# Side-chain swaps in a minibinder for ferrous iron transport protein A

Our target is ferrous iron transport protein A, from the Terrabacteria group.

Target sequence: MNTTLDRLSPGETATVTALDVEGPQRRRLMDLGILPGTRIRADRSSPLGDPTAYLVRGSLLVLRRNHAGRIHVDRHQG

Starting binder sequence: STITFVINLNSPDKWDRLIDVVLEMQDIAFEKDSPELARKIRKAAAETKEAIERGEEKEVTVRDEDGLTFIVTVKRLGQ

Every structure and outcome here is predicted, and none rests on a binding measurement.

## A46L

We begin with A46L, which scores above the starting design. In the binder's second helix, alanine rests against target S59, while the longer leucine covers G58 as well. Glycine has no side chain, so it plausibly leaves room for a neighbor's bulk. Binder K49 also gains a salt bridge to target D43, and binder R42 a backbone hydrogen bond to target L60, although binder L18 eases away from L60. This mutant becomes the incumbent, our best design so far.

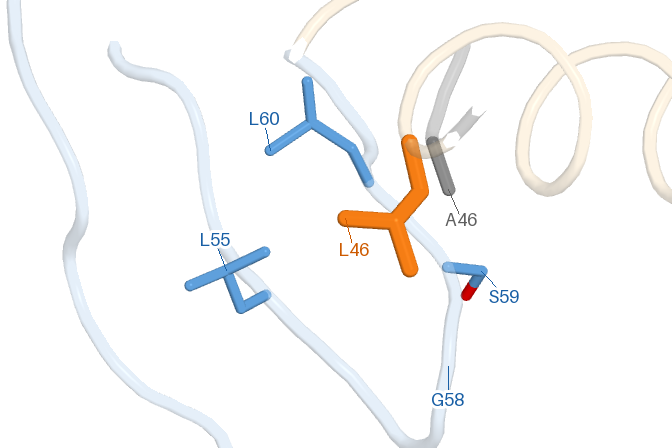
A46L beside target L55, G58, S59 and L60, with the old side chain gray, the new one orange and target residues blue. In every panel, a dashed line is a polar contact in that particular model; a bond that most other predictions lack is treated as absent in the text.

## D16A

D16A, in the binder's first helix, outperforms the incumbent in silico. Both side chains lie against target P47, so the contacts alone don't explain the gain. Alanine may simply suit a proline ring better than a carboxylate does, and it also favors helix formation. We carry A16 forward with L46.

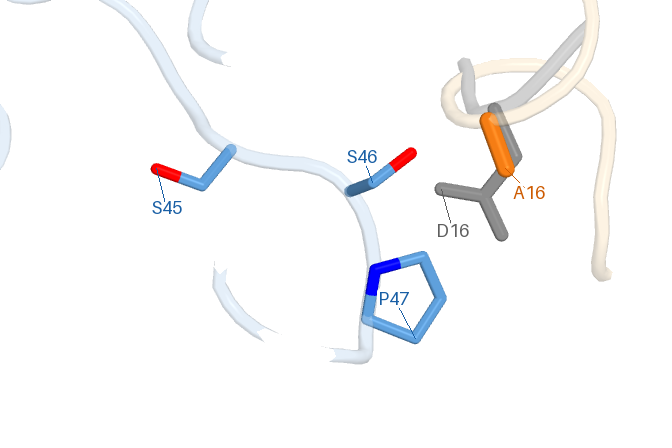
D16A with target S45, S46 and P47.

## W15D

Next door, W15D scores below the incumbent. The tryptophan lies against target R44. Aspartate keeps that contact and forms a salt bridge, and binder E53 pairs with R44 too. Why isn't that enough? An exposed ion pair competes with water, and a broad aromatic ring may be the better partner for this arginine. W15 stays.

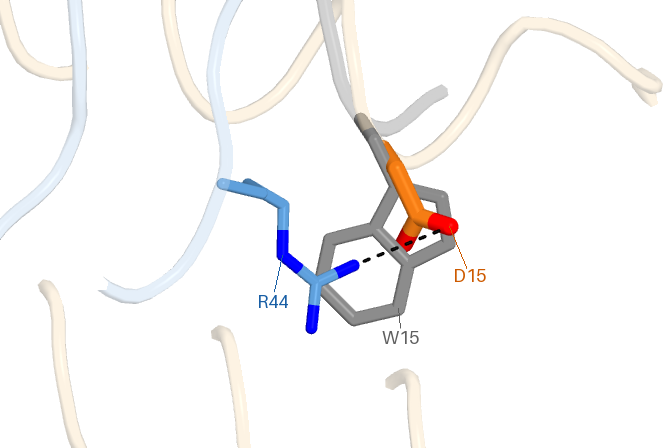
W15D with target R44.

## V22D

With V22D, the score falls far below the incumbent's. Valine in the first helix meets V62 on a target strand, and with aspartate the complex has no reliable predicted arrangement. The likely trouble is the cost of stripping water from a charge to place it against a nonpolar surface.

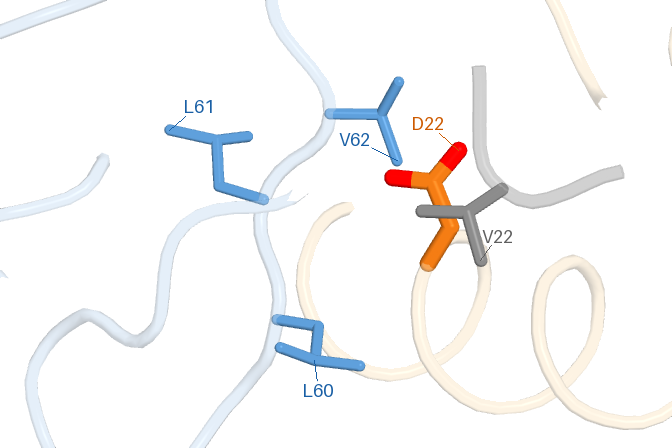
V22D with target L60, L61 and V62.

## Q26W

Q26W underperforms badly in silico. One helical turn along, the binder's glutamine touches target V62 and hydrogen-bonds to its backbone. Tryptophan yields no dependable model of the complex. Presumably its rigid rings cannot fit where a slender amide reaches the target's main chain.

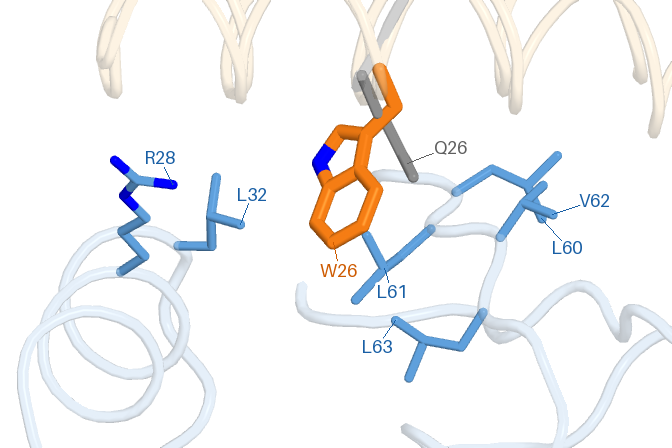
Q26W with target R28, L32, L60, L61, V62 and L63.

## V22A

Back at binder position 22, V22A scores below the incumbent. Alanine only grazes target V62, and binder I19 loses its own contact with that residue. So being nonpolar seems insufficient here: the side chain also has to fill the space.

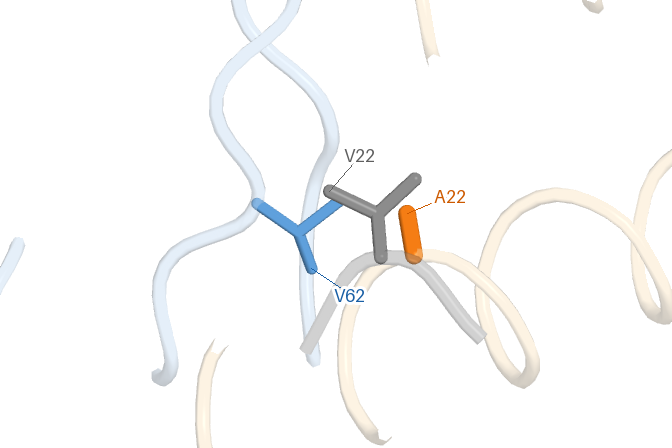
V22A with target V62.

## V22L

V22L underperforms the incumbent by a wide margin in silico. Leucine keeps valine's contact with target V62 and extends to L60, so the contacts give no obvious reason for the drop. Taking aspartate, alanine and leucine together, we can infer a snug nonpolar site that suits valine's size and branching. V22 stays.

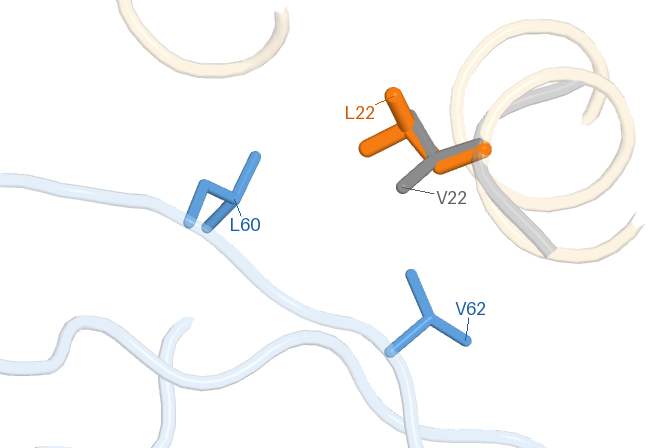
V22L with target L60 and V62.

## A38L

The swap A38L scores above the incumbent. Alanine, early in the binder's second helix, has no lasting contact with the target, whereas leucine reaches D31. Binder Q26 and F30 also settle against target L32, which suggests tighter packing around this target helix. Binder D33 comes close to the like-charged D31, yet the balance is favorable. The incumbent now carries A46L/D16A/A38L.

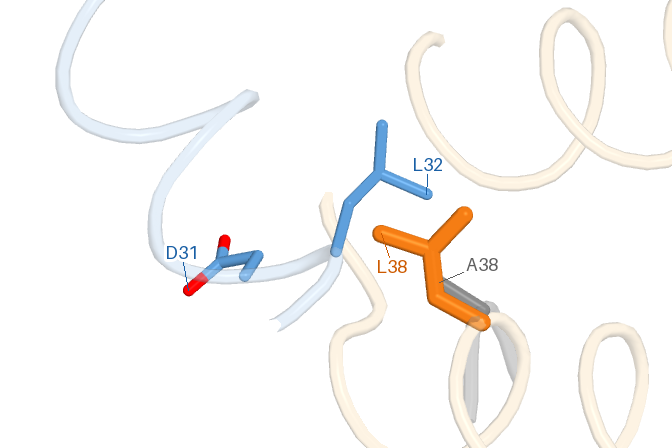
A38L with target D31 and L32.

## L38K

For L38K, the result is a score far below the new incumbent's. Lysine replaces leucine's packing on target D31 with a salt bridge. Meanwhile binder P35 loses D31, and binder Q26 loses target L32. The charge pair apparently cannot pay for the loosened packing around it.

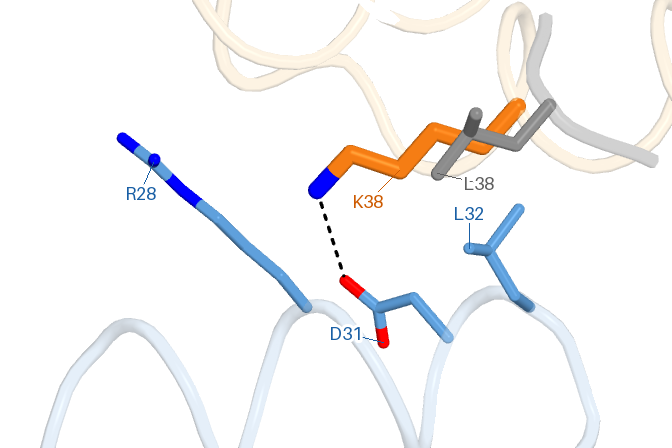
L38K with target R28, D31 and L32.

## I19Y

In silico, I19Y underperforms the incumbent. This first-helix isoleucine nestles among target R44, S45, P51 and V62. Tyrosine gives up P51 and picks up S46 and A53. Binder L23 now touches P51 and binder R42 touches target L60, but binder Q26 no longer packs against V62. The ring may be shifting its neighbors out of their preferred fit.

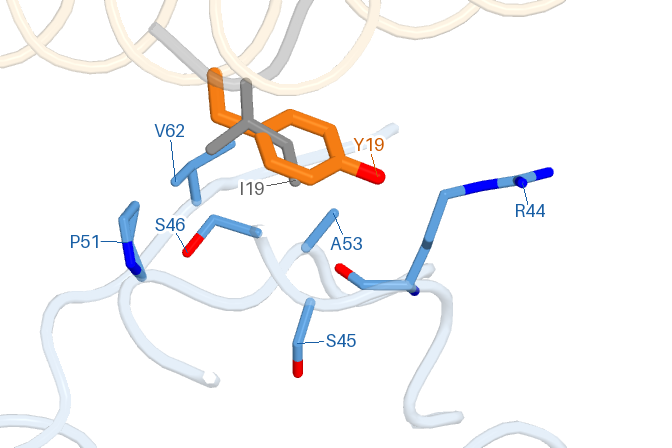
I19Y with target R44, S45, S46, P51, A53 and V62.

## I19W

I19W also scores below the incumbent. Tryptophan trades target S45 and P51 for S46, A53 and L60, and hydrogen-bonds to the backbone of R44. Binder E53 gains a salt bridge to R44, but binder Q26 again loses its packing on target V62. Both aromatics disturb the same neighbor, which suggests that compact isoleucine fits better even though they reach farther.

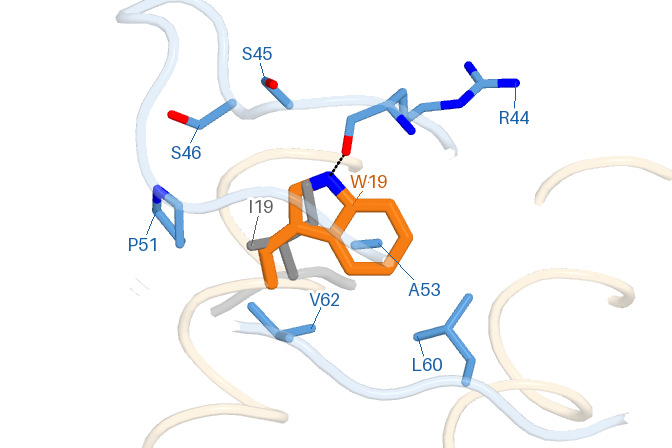
I19W with target R44, S45, S46, P51, A53, L60 and V62.

## F30P

F30P lands far below the incumbent in score. The phenylalanine, late in the binder's first helix, lies across target R28 and L32. With proline, the prediction finds no convincing docked position. Proline removes the aromatic surface and lacks the backbone NH that a helix uses, so both packing and fold may suffer.

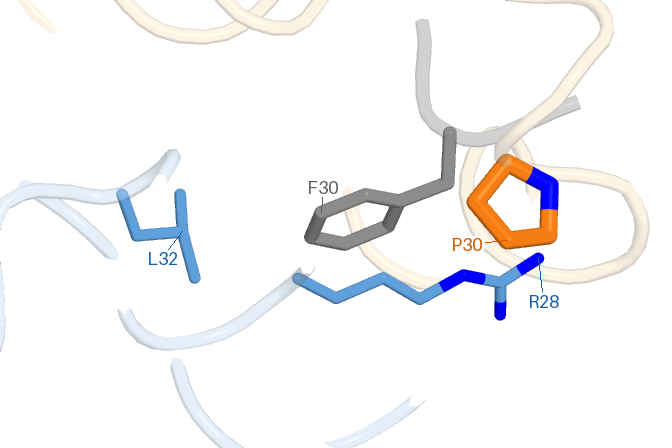
F30P, laid onto the earlier design's pose, with target R28 and L32.

## K49I

K49I underperforms sharply in silico. From the second helix, lysine packs against target D43 and L60 and forms a salt bridge with D43, despite the positive R44 nearby. With isoleucine, the binder's placement becomes uncertain. This site seems to need what lysine combines: a flexible hydrocarbon stem and a charged tip.

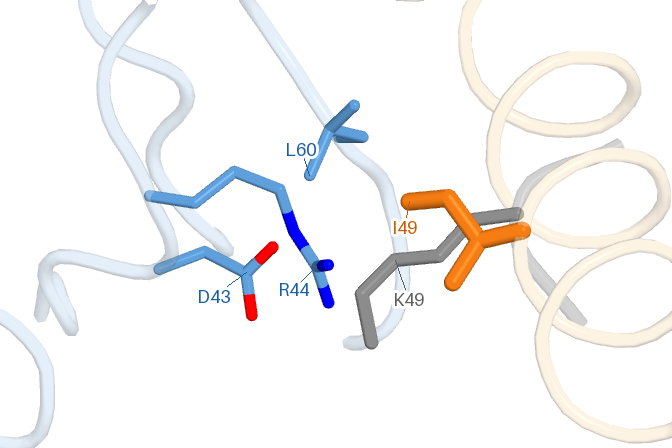
K49I with target D43, R44 and L60.

## R42W

Our next mutant, R42W, scores below the incumbent. This second-helix arginine packs on target L32 and L61 and hydrogen-bonds to the L32 backbone. Tryptophan keeps that packing and the main-chain bond to target L60, and adds packing on L60, but loses the bond to L32. Binder Q26 and F30 slip off L32 too. A new salt bridge from binder D33 to target R28 doesn't compensate, so arginine may help organize the surrounding contacts.

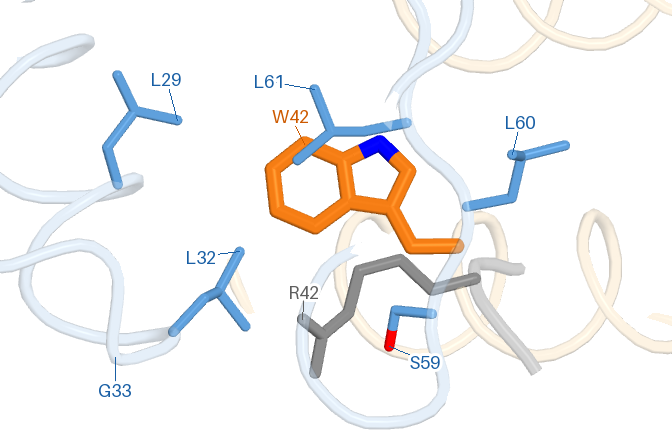
R42W with target L29, L32, G33, S59, L60 and L61.

## F30E

Glutamate at binder position 30, F30E, underperforms in silico. The ring's packing on target R28 and L32 gives way to a hydrogen bond involving the backbone, with R28 as partner. Binder D33 also pairs with R28, while binder Q26 loses L32 and binder L38 moves from target D31 to L32. Glutamate and proline both sacrifice the ring, which points to its value, and proline's larger drop may reflect added helix strain.

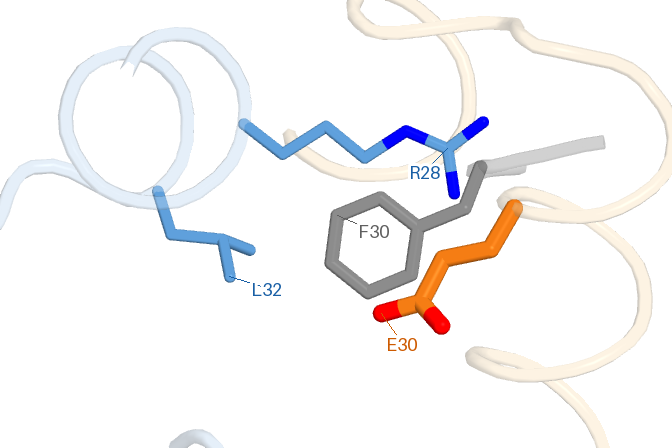
F30E with target R28 and L32.

## D20A

D20A scores about level with the incumbent. This first-helix aspartate only brushes target S46, and alanine makes no persistent contact. The position probably contributes little to the interface, and we keep D20.

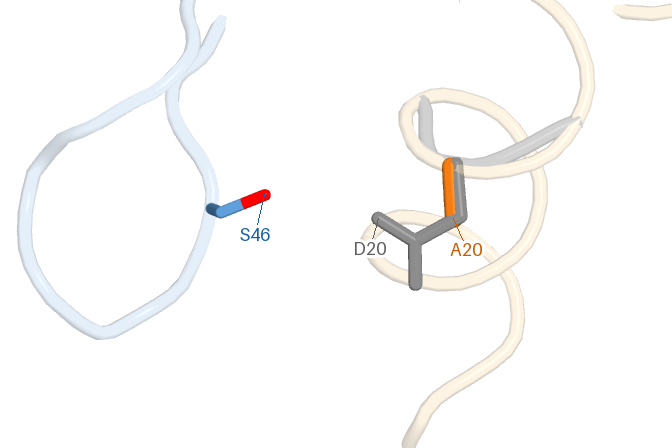
D20A with target S46.

## L38F

When we make L38F, the mutant scores far below the incumbent. Phenylalanine leaves target D31 for L32, and binder Q26 and F30 both lose their hold on L32. The ring seems to crowd them out. Of the residues tried here, leucine appears best able to reach the target while supporting its neighbors.

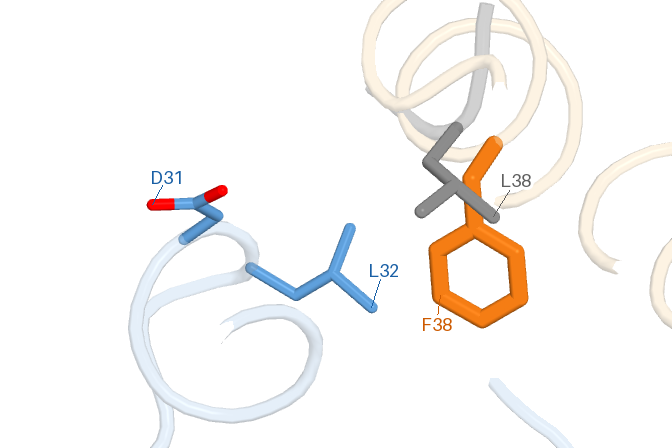
L38F with target D31 and L32.

## L18K

L18K heavily underperforms the incumbent in silico. The first-helix leucine makes only glancing contact with target L60, yet with lysine no trustworthy complex emerges. So slight a contact hardly explains this. Leucine may support the binder's own core, or a charge may be unwelcome beside L60.

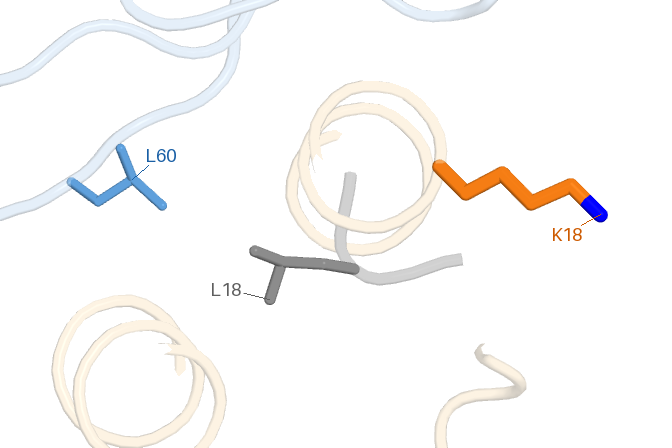
L18K, laid onto the earlier design's pose, with target L60.

## Q26W with L38 present

Repeated with L38 in place, Q26W again scores far below the incumbent. Glutamine now packs on target L32 as well as V62, and still bonds to the V62 backbone. Tryptophan once more leaves the docking unresolved, which strengthens the inference that this site needs a slim, polar side chain.

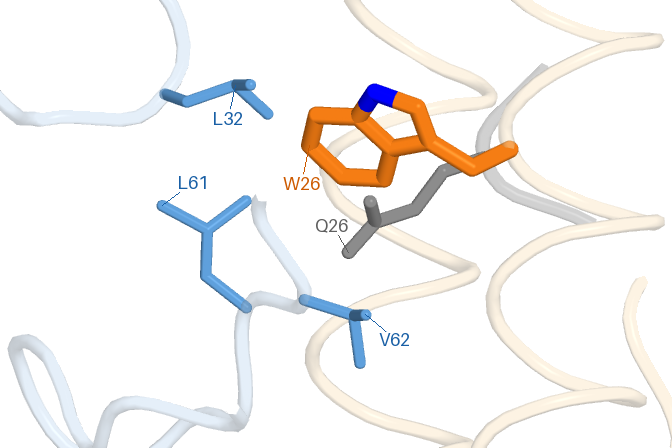
Q26W with target L32, L61 and V62.

## The resulting design

The best design overall is A46L/D16A/A38L. It scores far above the start, and its interface is predicted with confidence.

Final binder sequence: STITFVINLNSPDKWARLIDVVLEMQDIAFEKDSPELLRKIRKAALETKEAIERGEEKEVTVRDEDGLTFIVTVKRLGQ

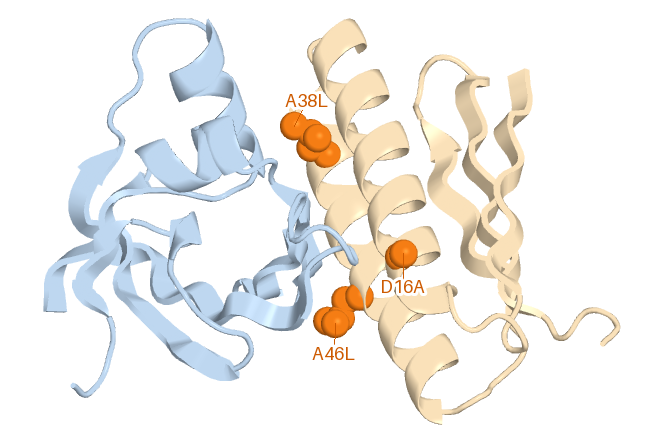
The whole final complex, with the target pale blue, the binder pale orange and side chains that differ from the start as orange spheres.

## What this target wants

The predictions favor closely fitted packing on the target's L60–V62 strand and the neighboring R28–L32 helix. On the binder's first helix, that means compact, branched I19 and V22 against target V62, with slender Q26 bonding to its backbone. Aromatic W15 and F30 suit target R44 and R28, small A16 suits P47, and L18 is best left nonpolar. Binder L23 and D27 meet target R64, the latter through a salt bridge, though neither was varied.

On the second helix, the models prefer leucine at 38 against target D31 and at 46 against G58 and S59. They favor long, positive side chains at 42 and 49, where R42 bonds to the target's L32 backbone and K49 pairs with target D43.

They disfavor trading packing for charge at binder positions 15, 22, 30 and 38, and placing aromatic rings at 19, 26, 38 or 42. Proline at 30, isoleucine at 49, and shrinking or enlarging V22 also fare poorly. Above all, the predictions favor side chains that fill their own space while leaving their neighbors' contacts intact.